Fitting a minibinder to a Pseudoalteromonas H-NS protein

How does a small protein grip a surface that mixes oily side chains, positive charges and exposed backbone? Nonpolar groups favor burial, while charged and polar groups need partners to make up for the water they lose. That is the problem posed by this site on an H-NS family nucleoid-associated regulatory protein from Pseudoalteromonas.

The target sequence is: MPAKEKKIQVEDFKKEFTSALKRIRSMRKHLKGESLDSLVEMRDKFELLINERKEAEIAEAKALEDKKANIAMLRELMEEQGLTDSDLINPELVPGMKAKSPKYLYVDKDARKHRWNGKGIKPKIYKKLIESGVNIDKSCMARDVEPRLLAGTPPHPDL

The starting binder, 67 residues long, is: SSLNPSVSANIIMQVLRDMRETGLDEVELPFEFNGVDIEALGEREGDIVTILMVAKDGERREFRLRV

Co-folded model of the target and the binder:
Amino acid sequence: MPAKEKKIQVEDFKKEFTSALKRIRSMRKHLKGESLDSLVEMRDKFELLINERKEAEIAEAKALEDKKANIAMLRELMEEQGLTDSDLINPELVPGMKAKSPKYLYVDKDARKHRWNGKGIKPKIYKKLIESGVNIDKSCMARDVEPRLLAGTPPHPDL
Amino acid sequence: SSLNPSVSANIIMQVLRDMRETGLDEVELPFEFNGVDIEALGEREGDIVTILMVAKDGERREFRLRV
């Protein structure tokens, strides 16, 4: 059969199969030769499909409700700061927003990564490093530390 | 405004996620919104997380969250 005619025949079969399952007269006609045990098996398989569909719909509804609850919680937190609900559309998608690369990177003894832009607010860990005599411009430049981490080498060889 | 509600919510979510992923009680995250630099400092003490945001245009916002 040509591929175009074969595709049309598959679609016609699907329509006939579905239509037959929706009409009791068609079921009687096409299942006339089937044993009672075979009919019971068909019923059980159909019940499985129905339960699978129900479970999928419940999971989708739960995922949607969880997303709505997360957004509502963020809206409540924003309201405590005097921001309005109408200003909050989708906090995960903000056009024009970019994360920036930090200037400094310190990897502590527990392998935790402490980042700092080098301006404005100074994290406590960097205050402690400087007070202990560490030259962070020598030891903690992210451009030097990141390649060492990727290579699997010590991130702060001079500490 | 550089620290509008959408920007502020995005930064709060990213700070909280970074704290969870790193296990740190203090994180600093730099951002840029439409050419304006924004610095966010998150700090946790017990059940309270404080997030301070400072934009280079002079705007400041502080959020206090009970977790």

All structures and binding outcomes here are computer predictions, not measurements. The binder meets the target mainly through its first helix and first strand. Each candidate is built on and compared with the baseline, meaning the best design so far, and its replacements carry forward only if it does better.

The first candidate puts methionine in place of Leu24, aspartate in place of Glu26 and methionine in place of Phe33. On the target, Leu24 touches Arg112 and His114, Glu26 meets Pro123 and hydrogen-bonds to the Lys124 backbone, and Phe33 covers Gly96 and Met97. When these replacements are introduced, the predicted complex is weaker. No reliable structure emerges, so the cause is unclear.

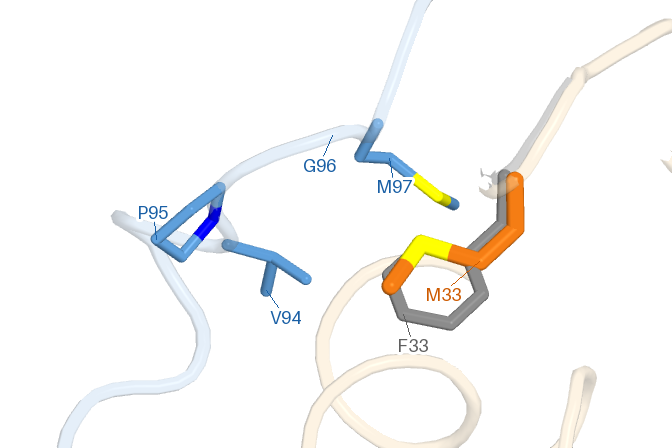
Methionine in place of Phe33, overlaid on the earlier pose near target Gly96 and Met97, with the old side chain gray, the new one orange and target residues blue. The close-ups each come from a single predicted structure, whose polar contacts are dashed; a bond that most other predictions lack is treated as absent in the text.

Next come leucine in place of Phe33, alanine in place of Leu41 and glutamine in place of Arg61. Phe33 lies on target Gly96 and Met97, Leu41 on target Ile121, and Arg61 grazes target Gln81. Predicted affinity stays about as it is. The binder shifts and positions 41 and 61 lose touch, but Leu33 keeps the old contacts, suggesting that a ring is optional there.

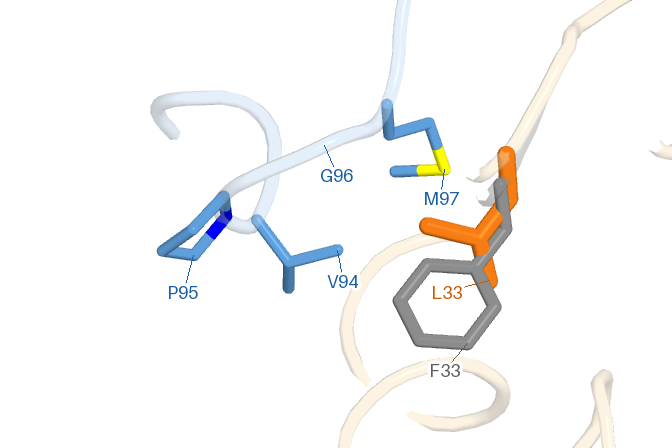
Leucine in place of Phe33 near target Gly96 and Met97, with the old binder overlaid on the new pose.

Arginine in place of Ser6 comes with glutamine in place of Glu59 and glutamate in place of Arg64. Ser6 hydrogen-bonds to the target's Asp87 backbone, Glu59 has no lasting contact, and Arg64 brushes target Glu80 and Gln81. This candidate is predicted to bind much like the baseline. In a shifted pose, Arg6 meets target Val94 and Glu64 forms a salt bridge with target Lys67, gains perhaps offset by lost contacts with target Asp87 and Gln81.

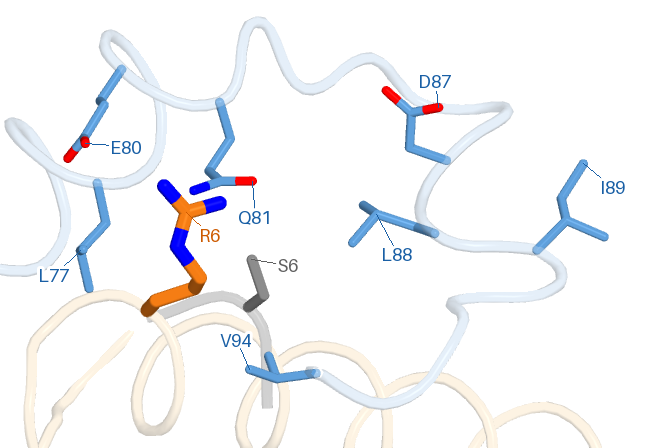
Arginine in place of Ser6, with target Gln81, Asp87 and Val94.

Another candidate has phenylalanine in place of Leu24, arginine in place of Glu28 and aspartate in place of Glu32. On the target, Leu24 meets Arg112 and His114, Glu28 touches Trp116, Asn117 and Pro123, and Glu32 pairs backbones with Lys98 while resting against Lys100. With these changes, the modelled complex is weaker. Its geometry is uncertain, though arginine may be unwelcome near so many basic residues.

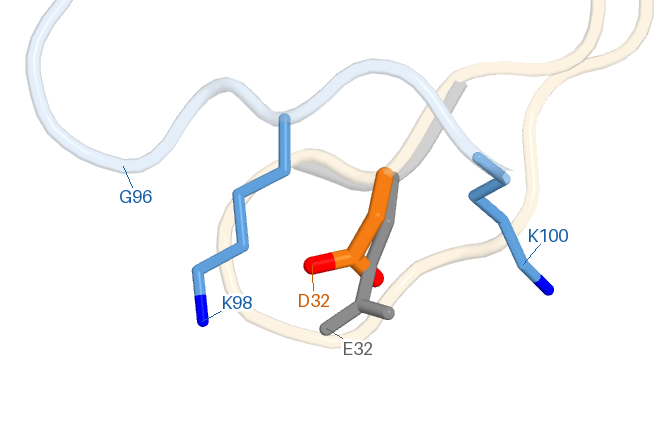
Aspartate in place of Glu32, overlaid on the earlier pose beside target Lys98 and Lys100.

Lysine in place of Met13 joins tryptophan in place of Glu32 and glutamine in place of Glu62. Met13 nestles against target Leu74, Pro91 and Glu92, Glu32 lies along target Lys98 and Lys100, and Glu62 skims target Gln81. The candidate is predicted to bind far more loosely, with no dependable pose. Burying a charge at 13 or losing one at 32 could each contribute.

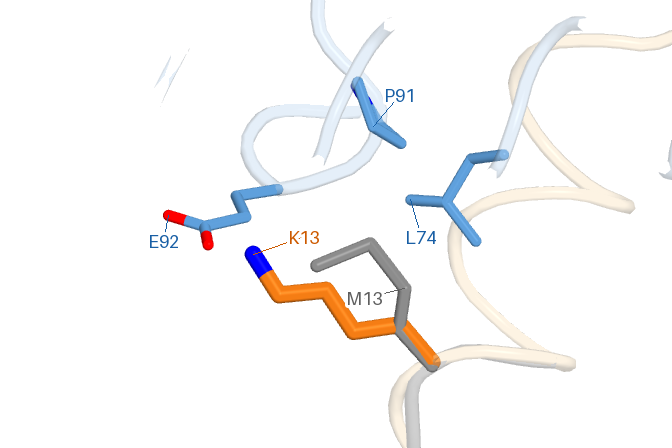
Lysine in place of Met13, overlaid on the earlier pose near target Leu74, Pro91 and Glu92.

The next set is alanine in place of Ser8, glutamate in place of Phe31 and leucine in place of Phe63. Ser8 has no regular partner, Phe31 sits on target Met97 and Ala99, and Phe63 touches target Gln81. Predicted binding is far looser, and the binder cannot be placed reliably. A charge facing nonpolar side chains is a plausible cause, though it is not isolated here.

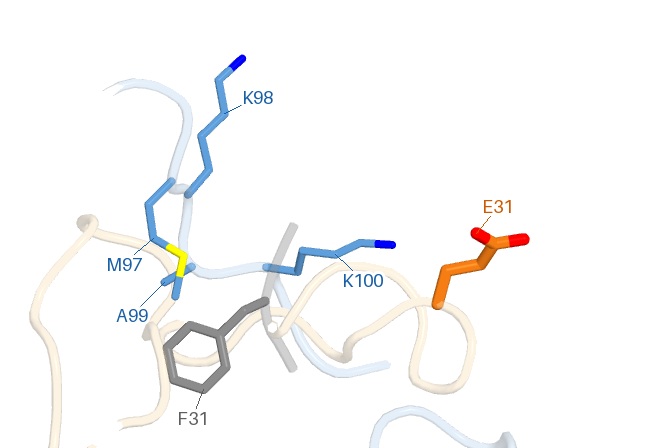
Glutamate in place of Phe31, overlaid on the earlier pose near target Met97 and Ala99.

Serine in place of Phe31 changes only the residue over target Met97 and Ala99. When it is introduced, the predicted complex is far weaker. There is no trustworthy structure, but small, polar serine probably leaves this patch uncovered.

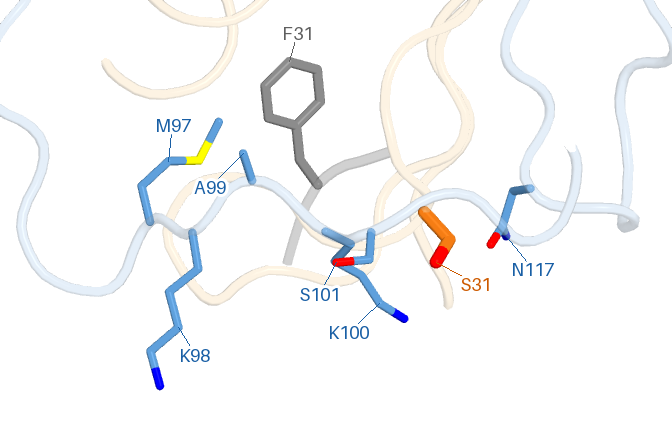
Serine in place of Phe31, overlaid on the earlier pose near target Met97, Lys98 and Ala99.

Glutamine in place of Glu32 removes the charge beside target Lys98 and Lys100 while keeping nearly the same shape. This weakens predicted affinity and leaves the pose unresolved. Glutamine can make the same backbone hydrogen bond, so the likely loss is attraction to the lysines.

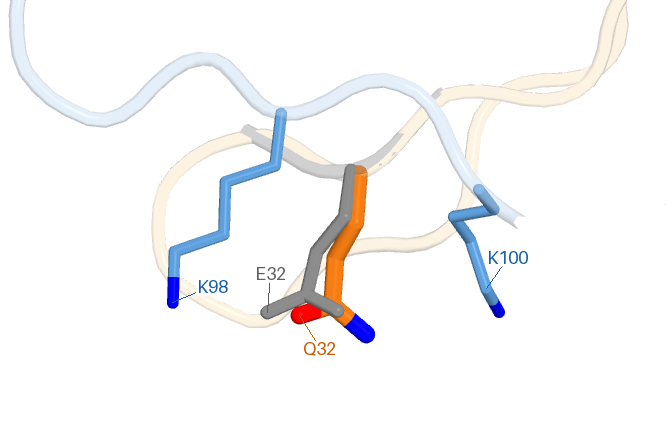
Glutamine in place of Glu32, overlaid on the earlier pose beside target Lys98 and Lys100.

Glutamate in place of Asp18 accompanies arginine in place of Glu26 and aspartate in place of Arg64. On the target, Asp18 forms a salt bridge with Arg115, Glu26 bonds to the Lys124 backbone, and Arg64 grazes Glu80 and Gln81. This candidate is expected to bind more loosely. Its contacts are uncertain, but one possible reason is that arginine's side chain cannot accept a backbone hydrogen bond as glutamate's can.

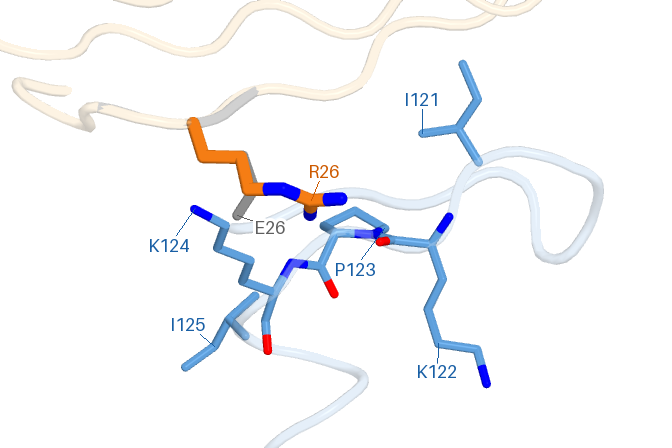
Arginine in place of Glu26, overlaid on the earlier pose near target Pro123 and Lys124.

Next are alanine in place of Leu24, glutamine in place of Asn34 and tryptophan in place of Phe63. Leu24 rests on target Arg112 and His114, Asn34 pairs backbones with target Gly96, and Phe63 meets target Gln81. With all three introduced, the computed complex is weaker and has no clear arrangement. Lost packing at 24 or crowding at 63 might be responsible.

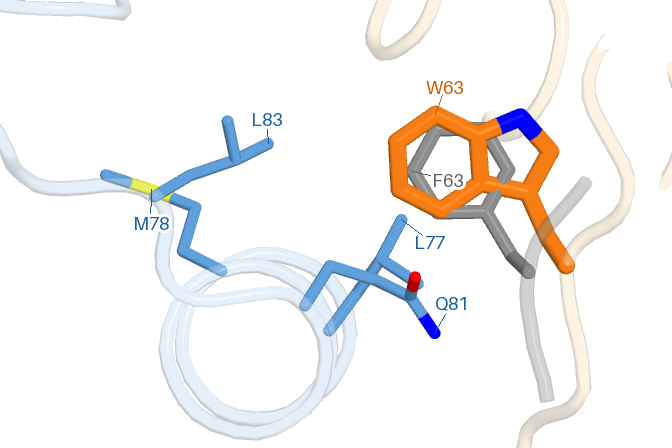
Tryptophan in place of Phe63, with target Leu77, Met78, Gln81 and Leu83.

Tyrosine in place of Phe31 adds a hydroxyl to the ring on target Met97 and Ala99. Predicted affinity is essentially unchanged. Tyr31 keeps those contacts and reaches target Leu93, while the binder shifts and its helix trades some partners for others. Keeping the large ring seems to preserve what matters.

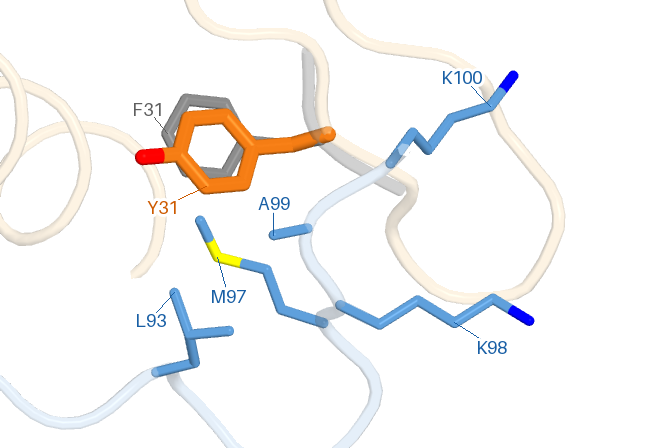
Tyrosine in place of Phe31 near target Leu93, Met97 and Ala99, with the old binder overlaid on the new pose.

Histidine in place of Phe31 offers target Met97 and Ala99 a different ring. This candidate is predicted to bind more loosely, without a settled pose. Histidine is smaller and more polar than phenylalanine, so the patch appears to favor a broad hydrophobic face, which also fits the larger loss with serine.

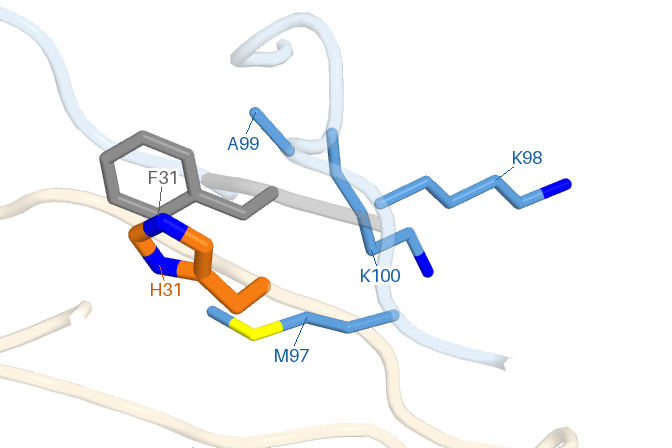
Histidine in place of Phe31, with target Met97, Lys98, Ala99 and Lys100.

Tyrosine in place of Phe33 alters the ring over target Gly96 and Met97. When it is introduced, the predicted complex is about as tight as before. Tyr33 touches the same residues, suggesting that the hydroxyl is accommodated but adds little alone.

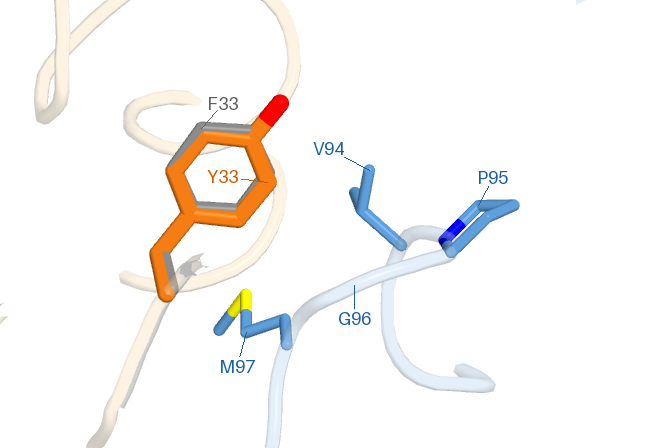
Tyrosine in place of Phe33 near target Gly96 and Met97, with the old binder overlaid on the new pose.

Isoleucine in place of Val7 comes with glutamine in place of Glu26 and phenylalanine in place of Glu39. Val7 touches target Met97, Glu26 meets target Pro123 and Lys124, and Glu39 hydrogen-bonds to target Asn117. Together they lower predicted affinity. No dependable structure explains why, although removing acids may reduce attraction to this basic region.

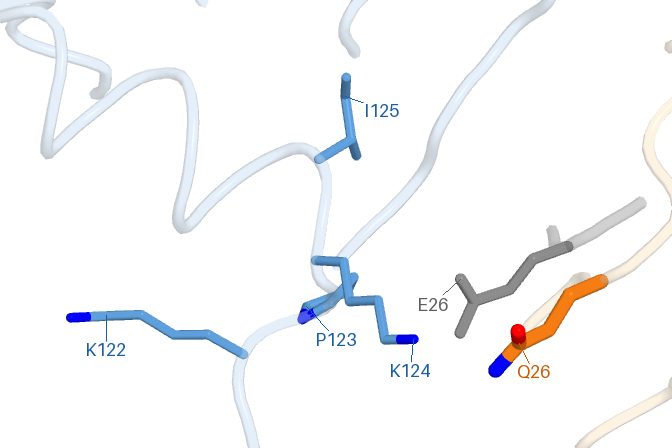
Glutamine in place of Glu26, with target Lys122, Pro123, Lys124 and Ile125.

Still built on the starting design, the next candidate has tyrosine in place of each of Glu28, Phe31 and Phe33. Glu28 touches target Trp116 and Pro123 and bonds to the target's Asn117 backbone, while the phenylalanines cover target Gly96, Met97 and Ala99. It is predicted to bind far more tightly and becomes the baseline, carrying all three tyrosines forward.

In a shifted pose, Tyr28 lies against target Arg115, Trp116, Asn117 and Pro123. Tyr31 adds target Leu93, and Tyr33 adds target Val94. The binder's Asn10 moves its hydrogen bond from the target's Pro91 backbone to that of Glu92, and the binder's Gln14 takes over at Pro91. Since the tyrosines at 31 and 33 are each neutral alone, broader packing at 28 is an attractive explanation. But Tyr28 is never tried alone, and the gain may need the combination.

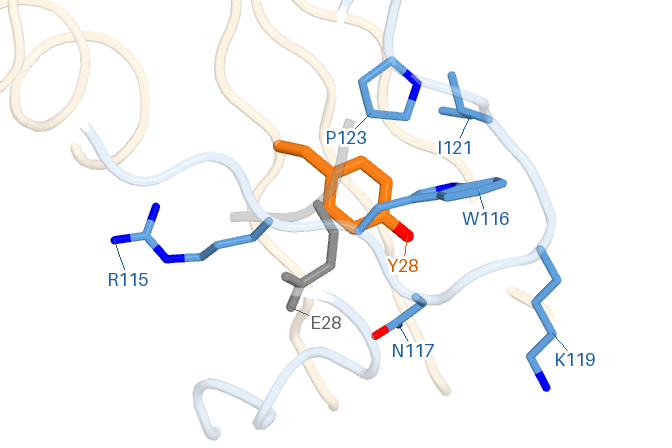
Tyrosine in place of Glu28, with target Arg115, Trp116, Asn117 and Pro123.

Leucine in place of Pro30 changes a residue that pairs backbones with target Lys100 and now rests on target Lys100 and Pro102. When it is introduced, the predicted complex is tighter, and Leu30 joins the baseline. It keeps those contacts and adds target Asn117. Tyr28 also reaches target Pro102, although Asp18 loses its salt bridge to target Arg115. Leucine probably fills the space better, and may suit a strand better than rigid proline does.

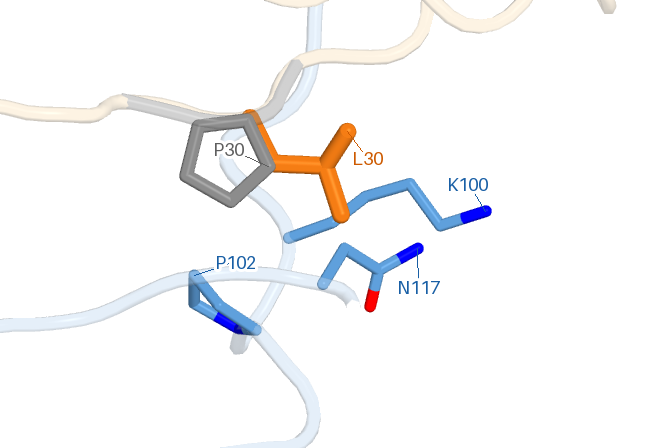
Leucine in place of Pro30, with target Lys100, Pro102 and Asn117.

Arginine in place of Leu52 joins isoleucine in place of Lys56 and glutamate in place of Arg64. Leu52 touches target Ile121, Lys56 has no stable contact, and Arg64 now grazes target Met73. Predicted binding is much like that of the baseline, which stays. Arg52 still meets Ile121, plausibly through its hydrocarbon stem, while the other new residues have no steady partner. Glu32 loses the salt bridge it makes to target Lys100 in the baseline, with no evident net cost.

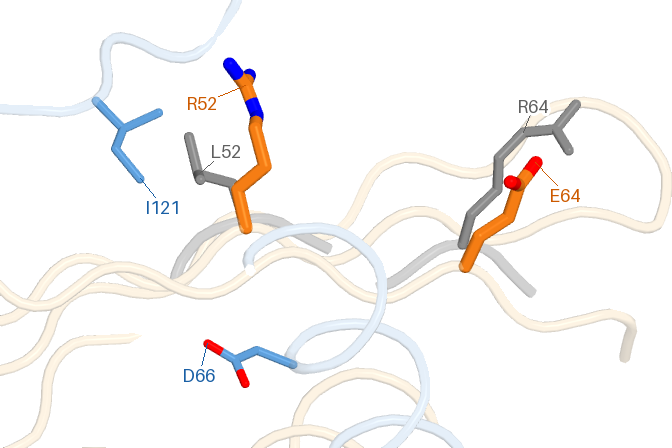
Arginine in place of Leu52 and glutamate in place of Arg64, with target Asp66 and Ile121.

Methionine in place of Ala9 comes with leucine in place of Arg20 and histidine in place of Arg66. On the target, Ala9 sits against Leu77 and Gln81, Arg20 has no lasting partner, and Arg66 brushes Asp66 and Asn70. Predicted affinity stays about level, so none is kept. Leu20 finds target Ile71, but Met9 only skims Gln81 and His66 makes no steady contact, so gains and losses may cancel.

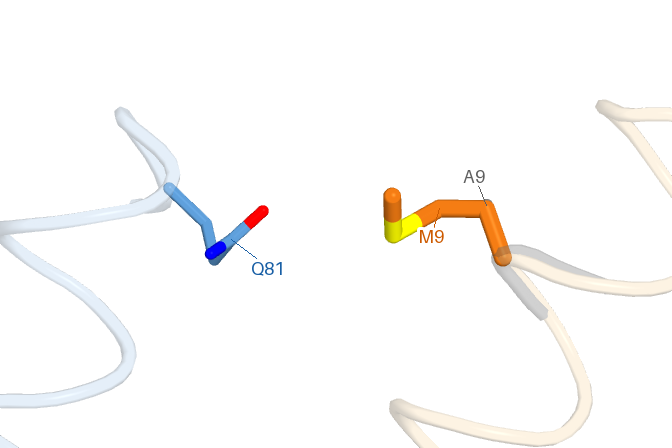
Methionine in place of Ala9 near target Gln81, with the old binder overlaid on the new pose.

The best design overall carries Tyr28, Leu30, Tyr31 and Tyr33. It is predicted to bind far more tightly than the start, with a confidently modelled interface.

Its sequence is: SSLNPSVSANIIMQVLRDMRETGLDEVYLLYEYNGVDIEALGEREGDIVTILMVAKDGERREFRLRV

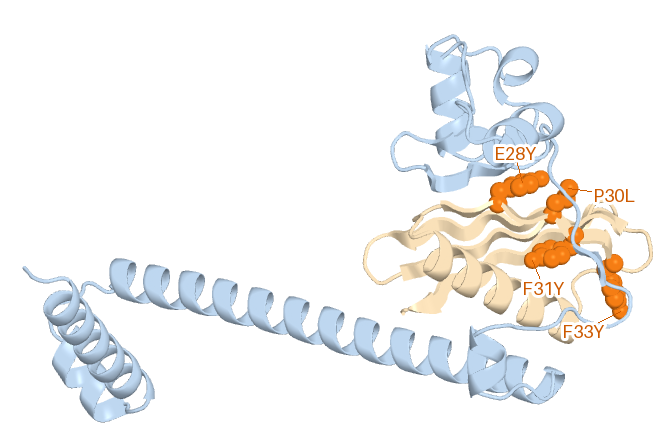
The whole final complex, with the target pale blue, the binder pale orange and side chains that differ from the start shown as orange spheres.

The predictions favor a binder whose first strand and following loop pair backbones with the target, joining binder positions 30, 32 and 34 to target Lys100, Lys98 and Gly96. Position 31 wants phenylalanine or tyrosine over target Met97 and Ala99. Position 32 favors glutamate beside the target's lysines, and position 30 favors leucine over proline. Tyrosine at 28, against target Trp116 and Pro123, is favored in company with tyrosines at 31 and 33. Position 33 also accepts phenylalanine and, in one combination, leucine.

Around that strand, the best design keeps Asn10 and Gln14 bonded to target backbone, Met13 against target Leu83, Leu88 and Pro91, Leu24 on target Arg112 and His114, and Glu26 bonded to the backbone of target Lys124 and Ile125. Binder positions 41 and 52, near target Ile121, appear more forgiving.

The predictions argue most directly against smaller, polar residues at 31 and against neutralizing Glu32. Lysine at 13, arginine at 28 and replacements at 24 or 26 also deserve caution, although they appear only alongside other changes.